The binder covers a mostly helical surface, with a short stretch of strand, on a LysR family helix-turn-helix regulatory protein from Stella. The patch mixes charged and hydrophobic side chains.

The target sequence is: MPSDEDAIRQQLRQRNLEAFRIVCETGSVTRAAERLKLSQPAVSQLIARIERSFGLRLFDRGLGRRLEATPAARALYLDVCRTLDAMARLEAAAVSLAKTRPAVKAGYGSDLSFYGD

The starting binder is a nanobody (VHH): QVQLVESGGGLVQAGDSLRLACAASGISVSLYPMGWFRQAPGKEREYIARILPGGGKTYYADSVKGRYTISRDNAKNTAYLQMNSLKPEDTANYYCAASKFFNPGADESEYDYWGQGTQVTVSS

Modelled complex:
Amino acid sequence: MPSDEDAIRQQLRQRNLEAFRIVCETGSVTRAAERLKLSQPAVSQLIARIERSFGLRLFDRGLGRRLEATPAARALYLDVCRTLDAMARLEAAAVSLAKTRPAVKAGYGSDLSFYGD
Amino acid sequence: QVQLVESGGGLVQAGDSLRLACAASGISVSLYPMGWFRQAPGKEREYIARILPGGGKTYYADSVKGRYTISRDNAKNTAYLQMNSLKPEDTANYYCAASKFFNPGADESEYDYWGQGTQVTVSS
Repeated sequence: MPSDEDAIRQQLRQRNLEAFRIVCETGSVTRAAERLKLSQPAVSQLIARIERSFGLRLFDRGLGRRLEATPAARALYLDVCRTLDAMARLEAAAVSLAKTRPAVKAGYGSDLSFYGD
Repeated sequence: QVQLVESGGGLVQAGDSLRLACAASGISVSLYPMGWFRQAPGKEREYIARILPGGGKTYYADSVKGRYTISRDNAKNTAYLQMNSLKPEDTANYYCAASKFFNPGADESEYDYWGQGTQVTVSS
């Protein structure tokens, strides 16, 4: 398969998607850096790598200091939000399942070595 | 190049319902926050409602909460404002707006594109 697909896949990390979402929502690399606890240059480089790897222009300088999302960025934003929400739901499910394990008592006559739910 | 065109205004009786439409061109209503504002004669423009992209979360001014519903139809590239239980106080010119911000608030300065307005008159 083409290396372009590999480059895109390498940028689909949660940190990268979060940075992209925050820059979209705030129009500000500075606010994204604050929320992610990164330097402003680090967030700028992260965004630049995403743009290069996707072959897309994602942000333009608008009037004043606020970044404006391009049509490509706005379309990706919808998919990024769904992806991050799905990751959050998976985390919540795992936490919930971990909490219910101690409630299944050893010694309730059940063999905890069983499997096959 | 962006145009927002409101329609559906008119004269109605108190208690009636009315649906306003905002046909957009040059932007997609699925990708831009859309809002409705109104202006009664001699008053400042008042925020009414907005719908965000993504999950489509909606927000309403207290004065219309429970009576108005904002929605969109992505296939028709149109936003709507359903207005129920109309009161004479709802008489105003109603404006559709869109924002370049992903999460604008109630402040009209956060909206970049505006329609020409459609008049709603509610008689008692």

All structures and binding effects here come from computation, and only experiments could confirm them. Residues are numbered sequentially along each chain, not by an antibody scheme.

At the start, the binder's CDR1 loop rests L31 against target R74 and L78, and Y32 against R74. In its CDR3 loop, K100 meets target E68 and R74, F101 meets R66, and F102 lies against C24, E25, A69, R74 and Y77. Each design makes one replacement in the running best, and only improvements carry forward.

What does K to V at position 100, in CDR3, do?

Predicted binding is reduced. The lysine forms a salt bridge with target E68 and a backbone hydrogen bond to R74. Valine cannot pair with the glutamate's charge, a plausible cause, though its placement is uncertain.

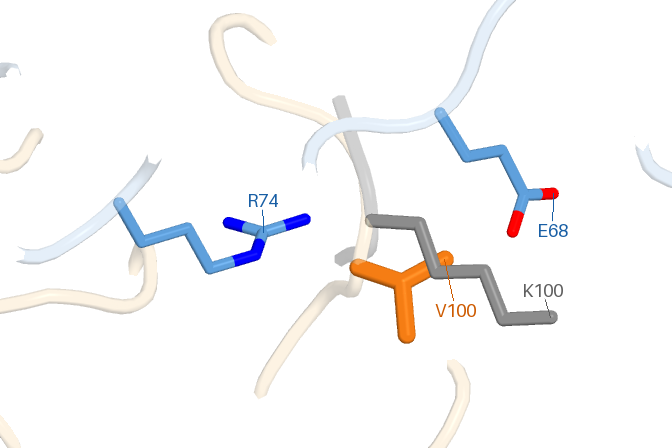
K to V at binder position 100, with the old side chain gray, the new one orange, and target E68 and R74 blue. Only one of the repeated predictions is pictured each time, with dashes for its possible hydrogen bonds; the text follows the consensus of the predictions, so the two can differ.

How does F to R at position 101, in CDR3, fare?

Predicted affinity increases, and this design becomes the running best. The phenylalanine lies against target R66, whereas arginine puts a like charge near it, which would normally repel. Binder L31 also trades target L78 for A75. These contacts do not explain the gain.

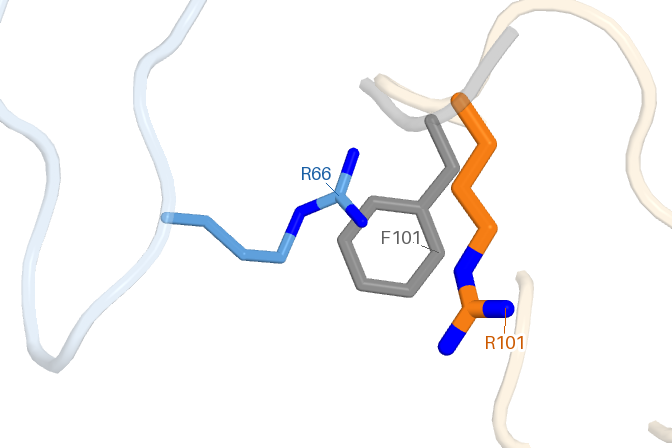
F to R at binder position 101, beside target R66.

What happens with F to W at position 102, in CDR3?

The replacement is predicted to weaken binding greatly. Phenylalanine fits among target C24, E25, A69, R74 and Y77, while the tryptophan design cannot be placed reliably. Its larger ring system may not fit.

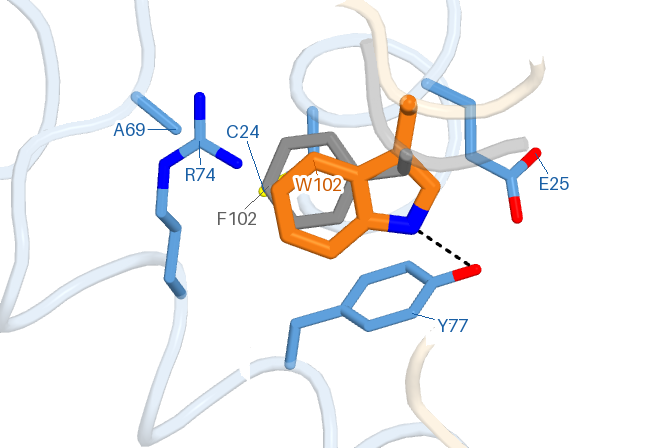
F to W at binder position 102, among target C24, E25, A69, R74 and Y77.

And F to L at position 102?

Predicted affinity decreases. Leucine keeps target C24, R74 and Y77 but gives up E25 and A69. Elsewhere, binder N103 picks up E25 and binder L31 loses A75. Leucine's shape may suit this site less well.

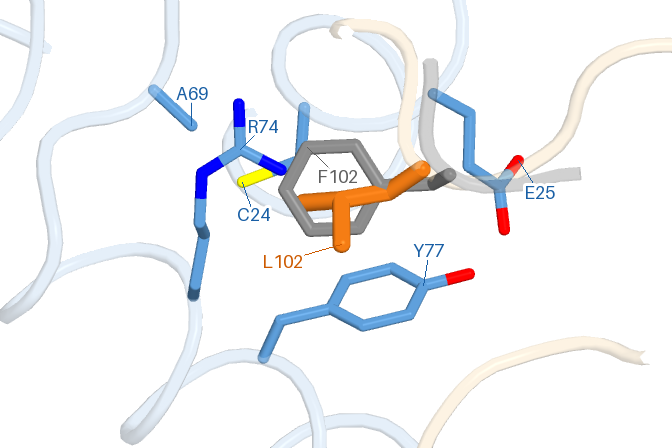
F to L at binder position 102, among target C24, E25, A69, R74 and Y77.

What follows from L to I at position 31, in CDR1?

This is predicted to impair binding. Leucine touches target R74 and A75, and no dependable arrangement emerges with isoleucine. The two are the same size, so the position of the branch may matter.

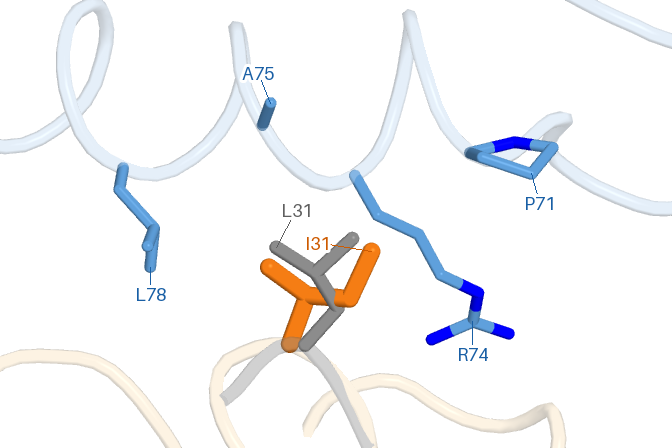
L to I at binder position 31, near target P71, R74, A75 and L78.

What about F to G at position 102?

Predicted binding is sharply reduced, and the binder's placement becomes uncertain. Glycine has no side chain to cover the surface around target C24 and Y77, and may also loosen the loop.

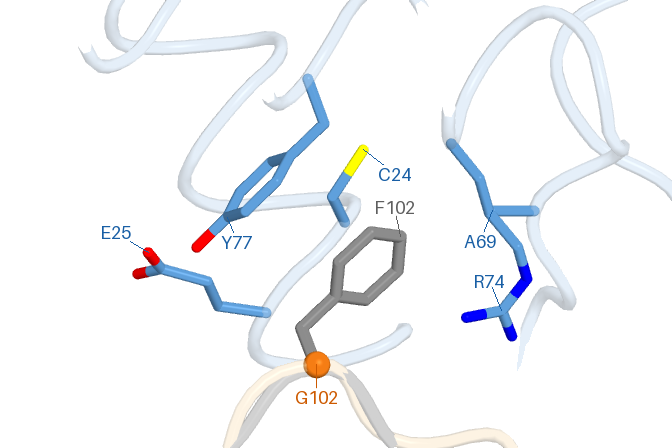
F to G at binder position 102, overlaid on the earlier pose, with target C24, E25, A69, R74 and Y77.

What does G to W at position 54, in CDR2, do?

It is predicted to strengthen binding and joins R101 in the running best. Glycine only grazes target L78, whereas tryptophan lies against both Y77 and L78. The broad ring probably buries hydrophobic surface that glycine leaves open.

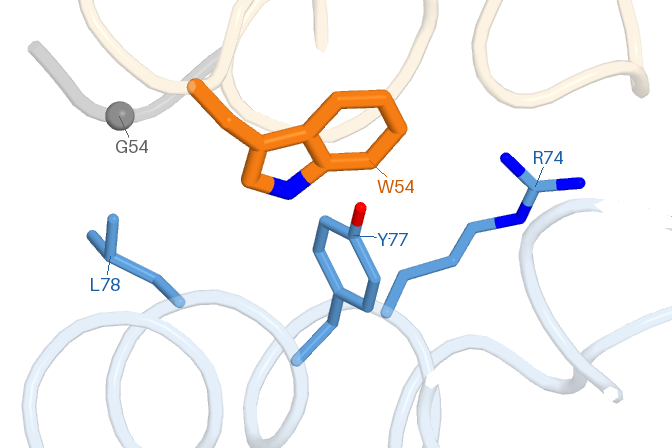
G to W at binder position 54, near target R74, Y77 and L78.

How does Y to I at position 32, in CDR1, fare?

Predicted affinity decreases steeply. Tyrosine rests against target R74, and the isoleucine design has no trustworthy bound structure. A flat aromatic ring may partner arginine better than a branched aliphatic group does.

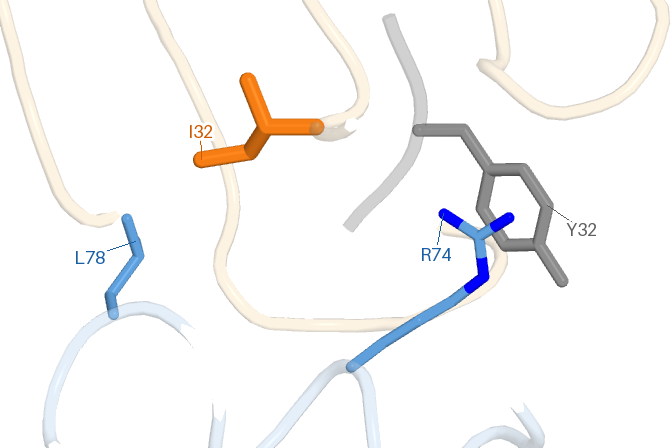
Y to I at binder position 32, near target R74 and L78.

What happens with L to A at position 31?

Predicted binding is reduced. Alanine preserves the contact and backbone hydrogen bond with target R74 but no longer reaches A75, suggesting that leucine's extra carbons provide useful packing.

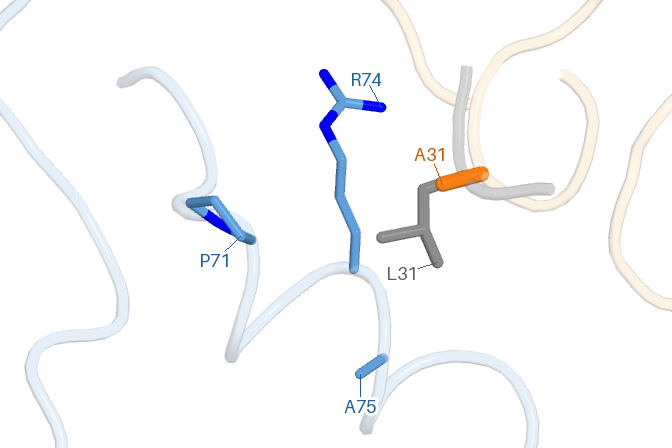
L to A at binder position 31, near target P71, R74 and A75.

What is the effect of S to V at position 99, in CDR3?

The replacement is predicted to impair binding severely. Serine merely brushes target R74, and the valine design cannot be positioned with confidence. Direct contacts do not account for the loss; the bulkier side chain might disturb the loop.

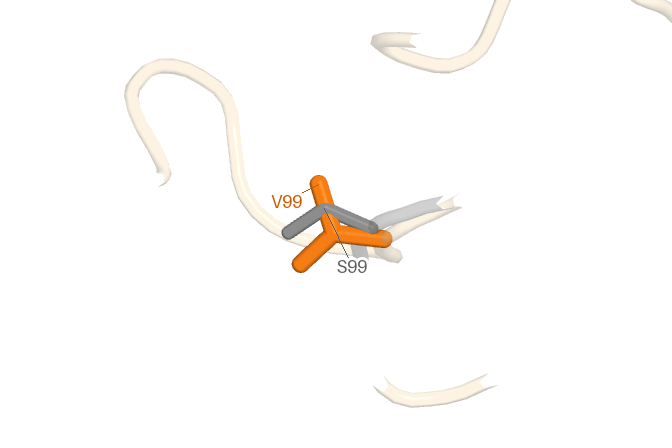
S to V at binder position 99, overlaid on the earlier pose, with no target residue close enough to draw.

What about F to I at position 102?

Predicted binding is improved, making this the running best. Isoleucine holds target C24, E25 and Y77 while releasing A69 and R74. Binder W54 exchanges target Y77 for C81 and R82, binder R101 settles against R66, and binder L31 loses its backbone hydrogen bond to R74. Since the equally sized leucine fares worse than phenylalanine, the gain may reflect isoleucine's shape or an adjustment involving W54, which the leucine design lacks.

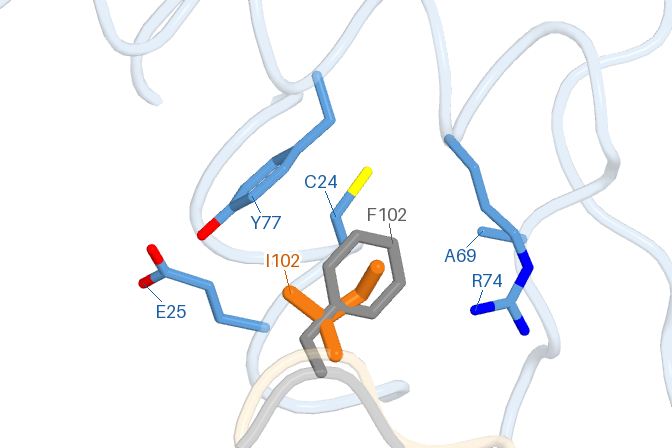
F to I at binder position 102, among target C24, E25, A69, R74 and Y77.

With W54 and I102 in place, what does L to I at position 31 do?

Predicted affinity decreases greatly. Leucine here touches target R74 and L78. Isoleucine touches P71 and R74 and makes a backbone hydrogen bond to R74, which apparently does not compensate for the altered fit.

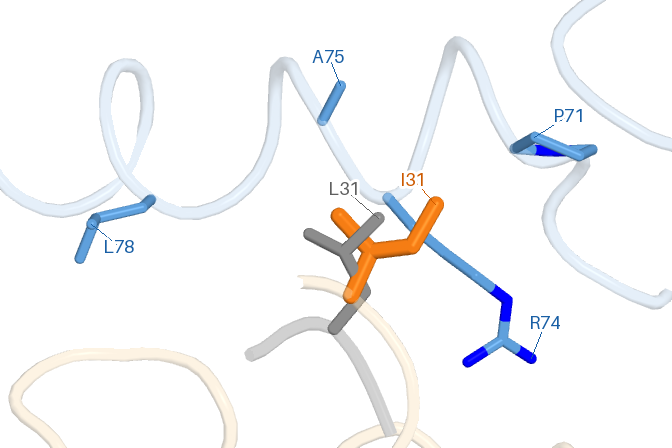
L to I at binder position 31, near target P71, R74, A75 and L78.

And L to D at position 31?

This is predicted to weaken binding. Aspartate makes a backbone hydrogen bond to target R74 but no salt bridge, and leucine's packing against R74 and L78 disappears. That loss seems to outweigh new contacts from binder W54 to target Y77 and binder N103 to target E25.

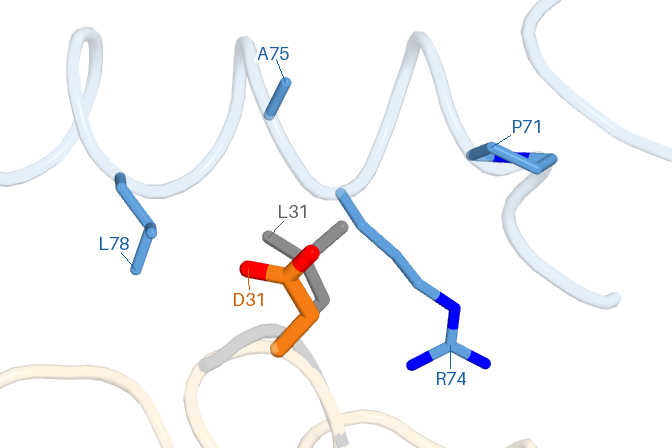
L to D at binder position 31, near target P71, R74, A75 and L78.

What follows from Y to A at position 32?

Predicted binding is greatly reduced. Tyrosine here both lies against target R74 and hydrogen bonds to it, while alanine scarcely reaches it. Losing the ring is the likely cause.

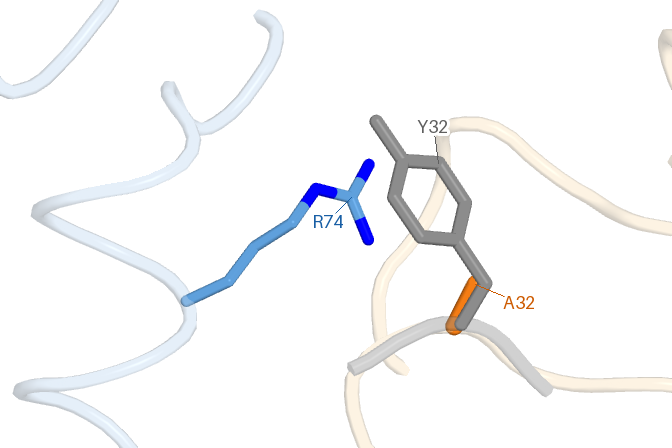
Y to A at binder position 32, beside target R74.

How does P to T at position 53, in CDR2, fare?

Predicted affinity increases, and the running best takes on T53. Proline only skims target L78, and threonine only skims Y77 and L78, so direct contacts explain little. Removing proline's backbone constraint may help the neighboring W54 settle.

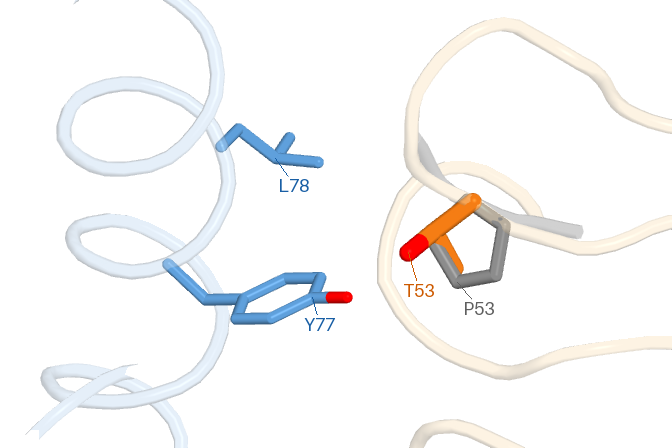
P to T at binder position 53, near target Y77 and L78.

With T53 present, what does Y to A at position 32 do?

It is again predicted to weaken binding greatly. Tyrosine lies against target R74, and the alanine design yields no reliable placement. The tyrosine makes no hydrogen bond in this running best, which points to the ring itself as important.

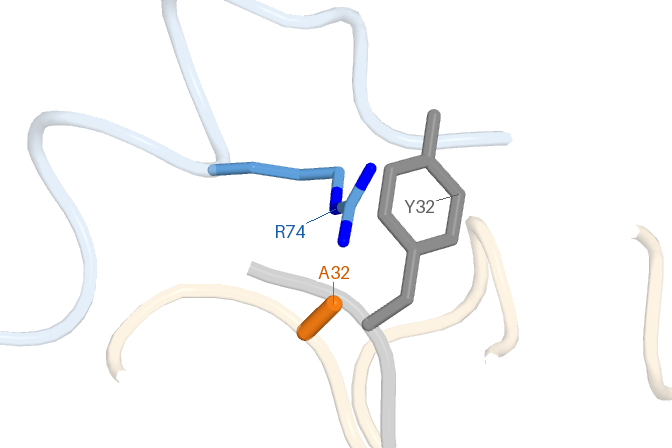
Y to A at binder position 32, beside target R74.

Which design is best overall?

It combines P to T at position 53, G to W at position 54, F to R at position 101 and F to I at position 102. Its predicted binding is greatly improved over the start, and its interface is modelled with moderate confidence.

Its sequence is: QVQLVESGGGLVQAGDSLRLACAASGISVSLYPMGWFRQAPGKEREYIARILTWGGKTYYADSVKGRYTISRDNAKNTAYLQMNSLKPEDTANYYCAASKRINPGADESEYDYWGQGTQVTVSS

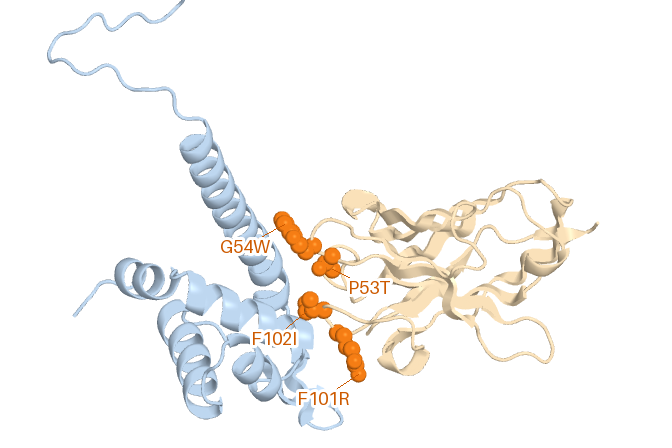
The whole final complex, with the target pale blue, the binder pale orange, and side chains that differ from the start as orange spheres.

What does this target want from a binder?

The predictions favor surrounding target R74 with leucine at binder position 31, tyrosine at 32 and lysine at 100, which also reaches target E68. They favor a large aromatic at 54, where tryptophan ends up spanning target Y77, L78, C81, R82 and D85 and hydrogen bonding to D85. At 102 they favor a suitably shaped hydrophobic side chain against target C24, E25 and Y77, with isoleucine ahead of phenylalanine. Threonine at 53 and arginine at 101 are also preferred, for less clear reasons.

They argue against isoleucine, alanine or aspartate at 31, removing the ring at 32, valine at 99 or 100, and tryptophan, leucine or glycine at 102. On this surface, even leucine and isoleucine are not predicted to be interchangeable.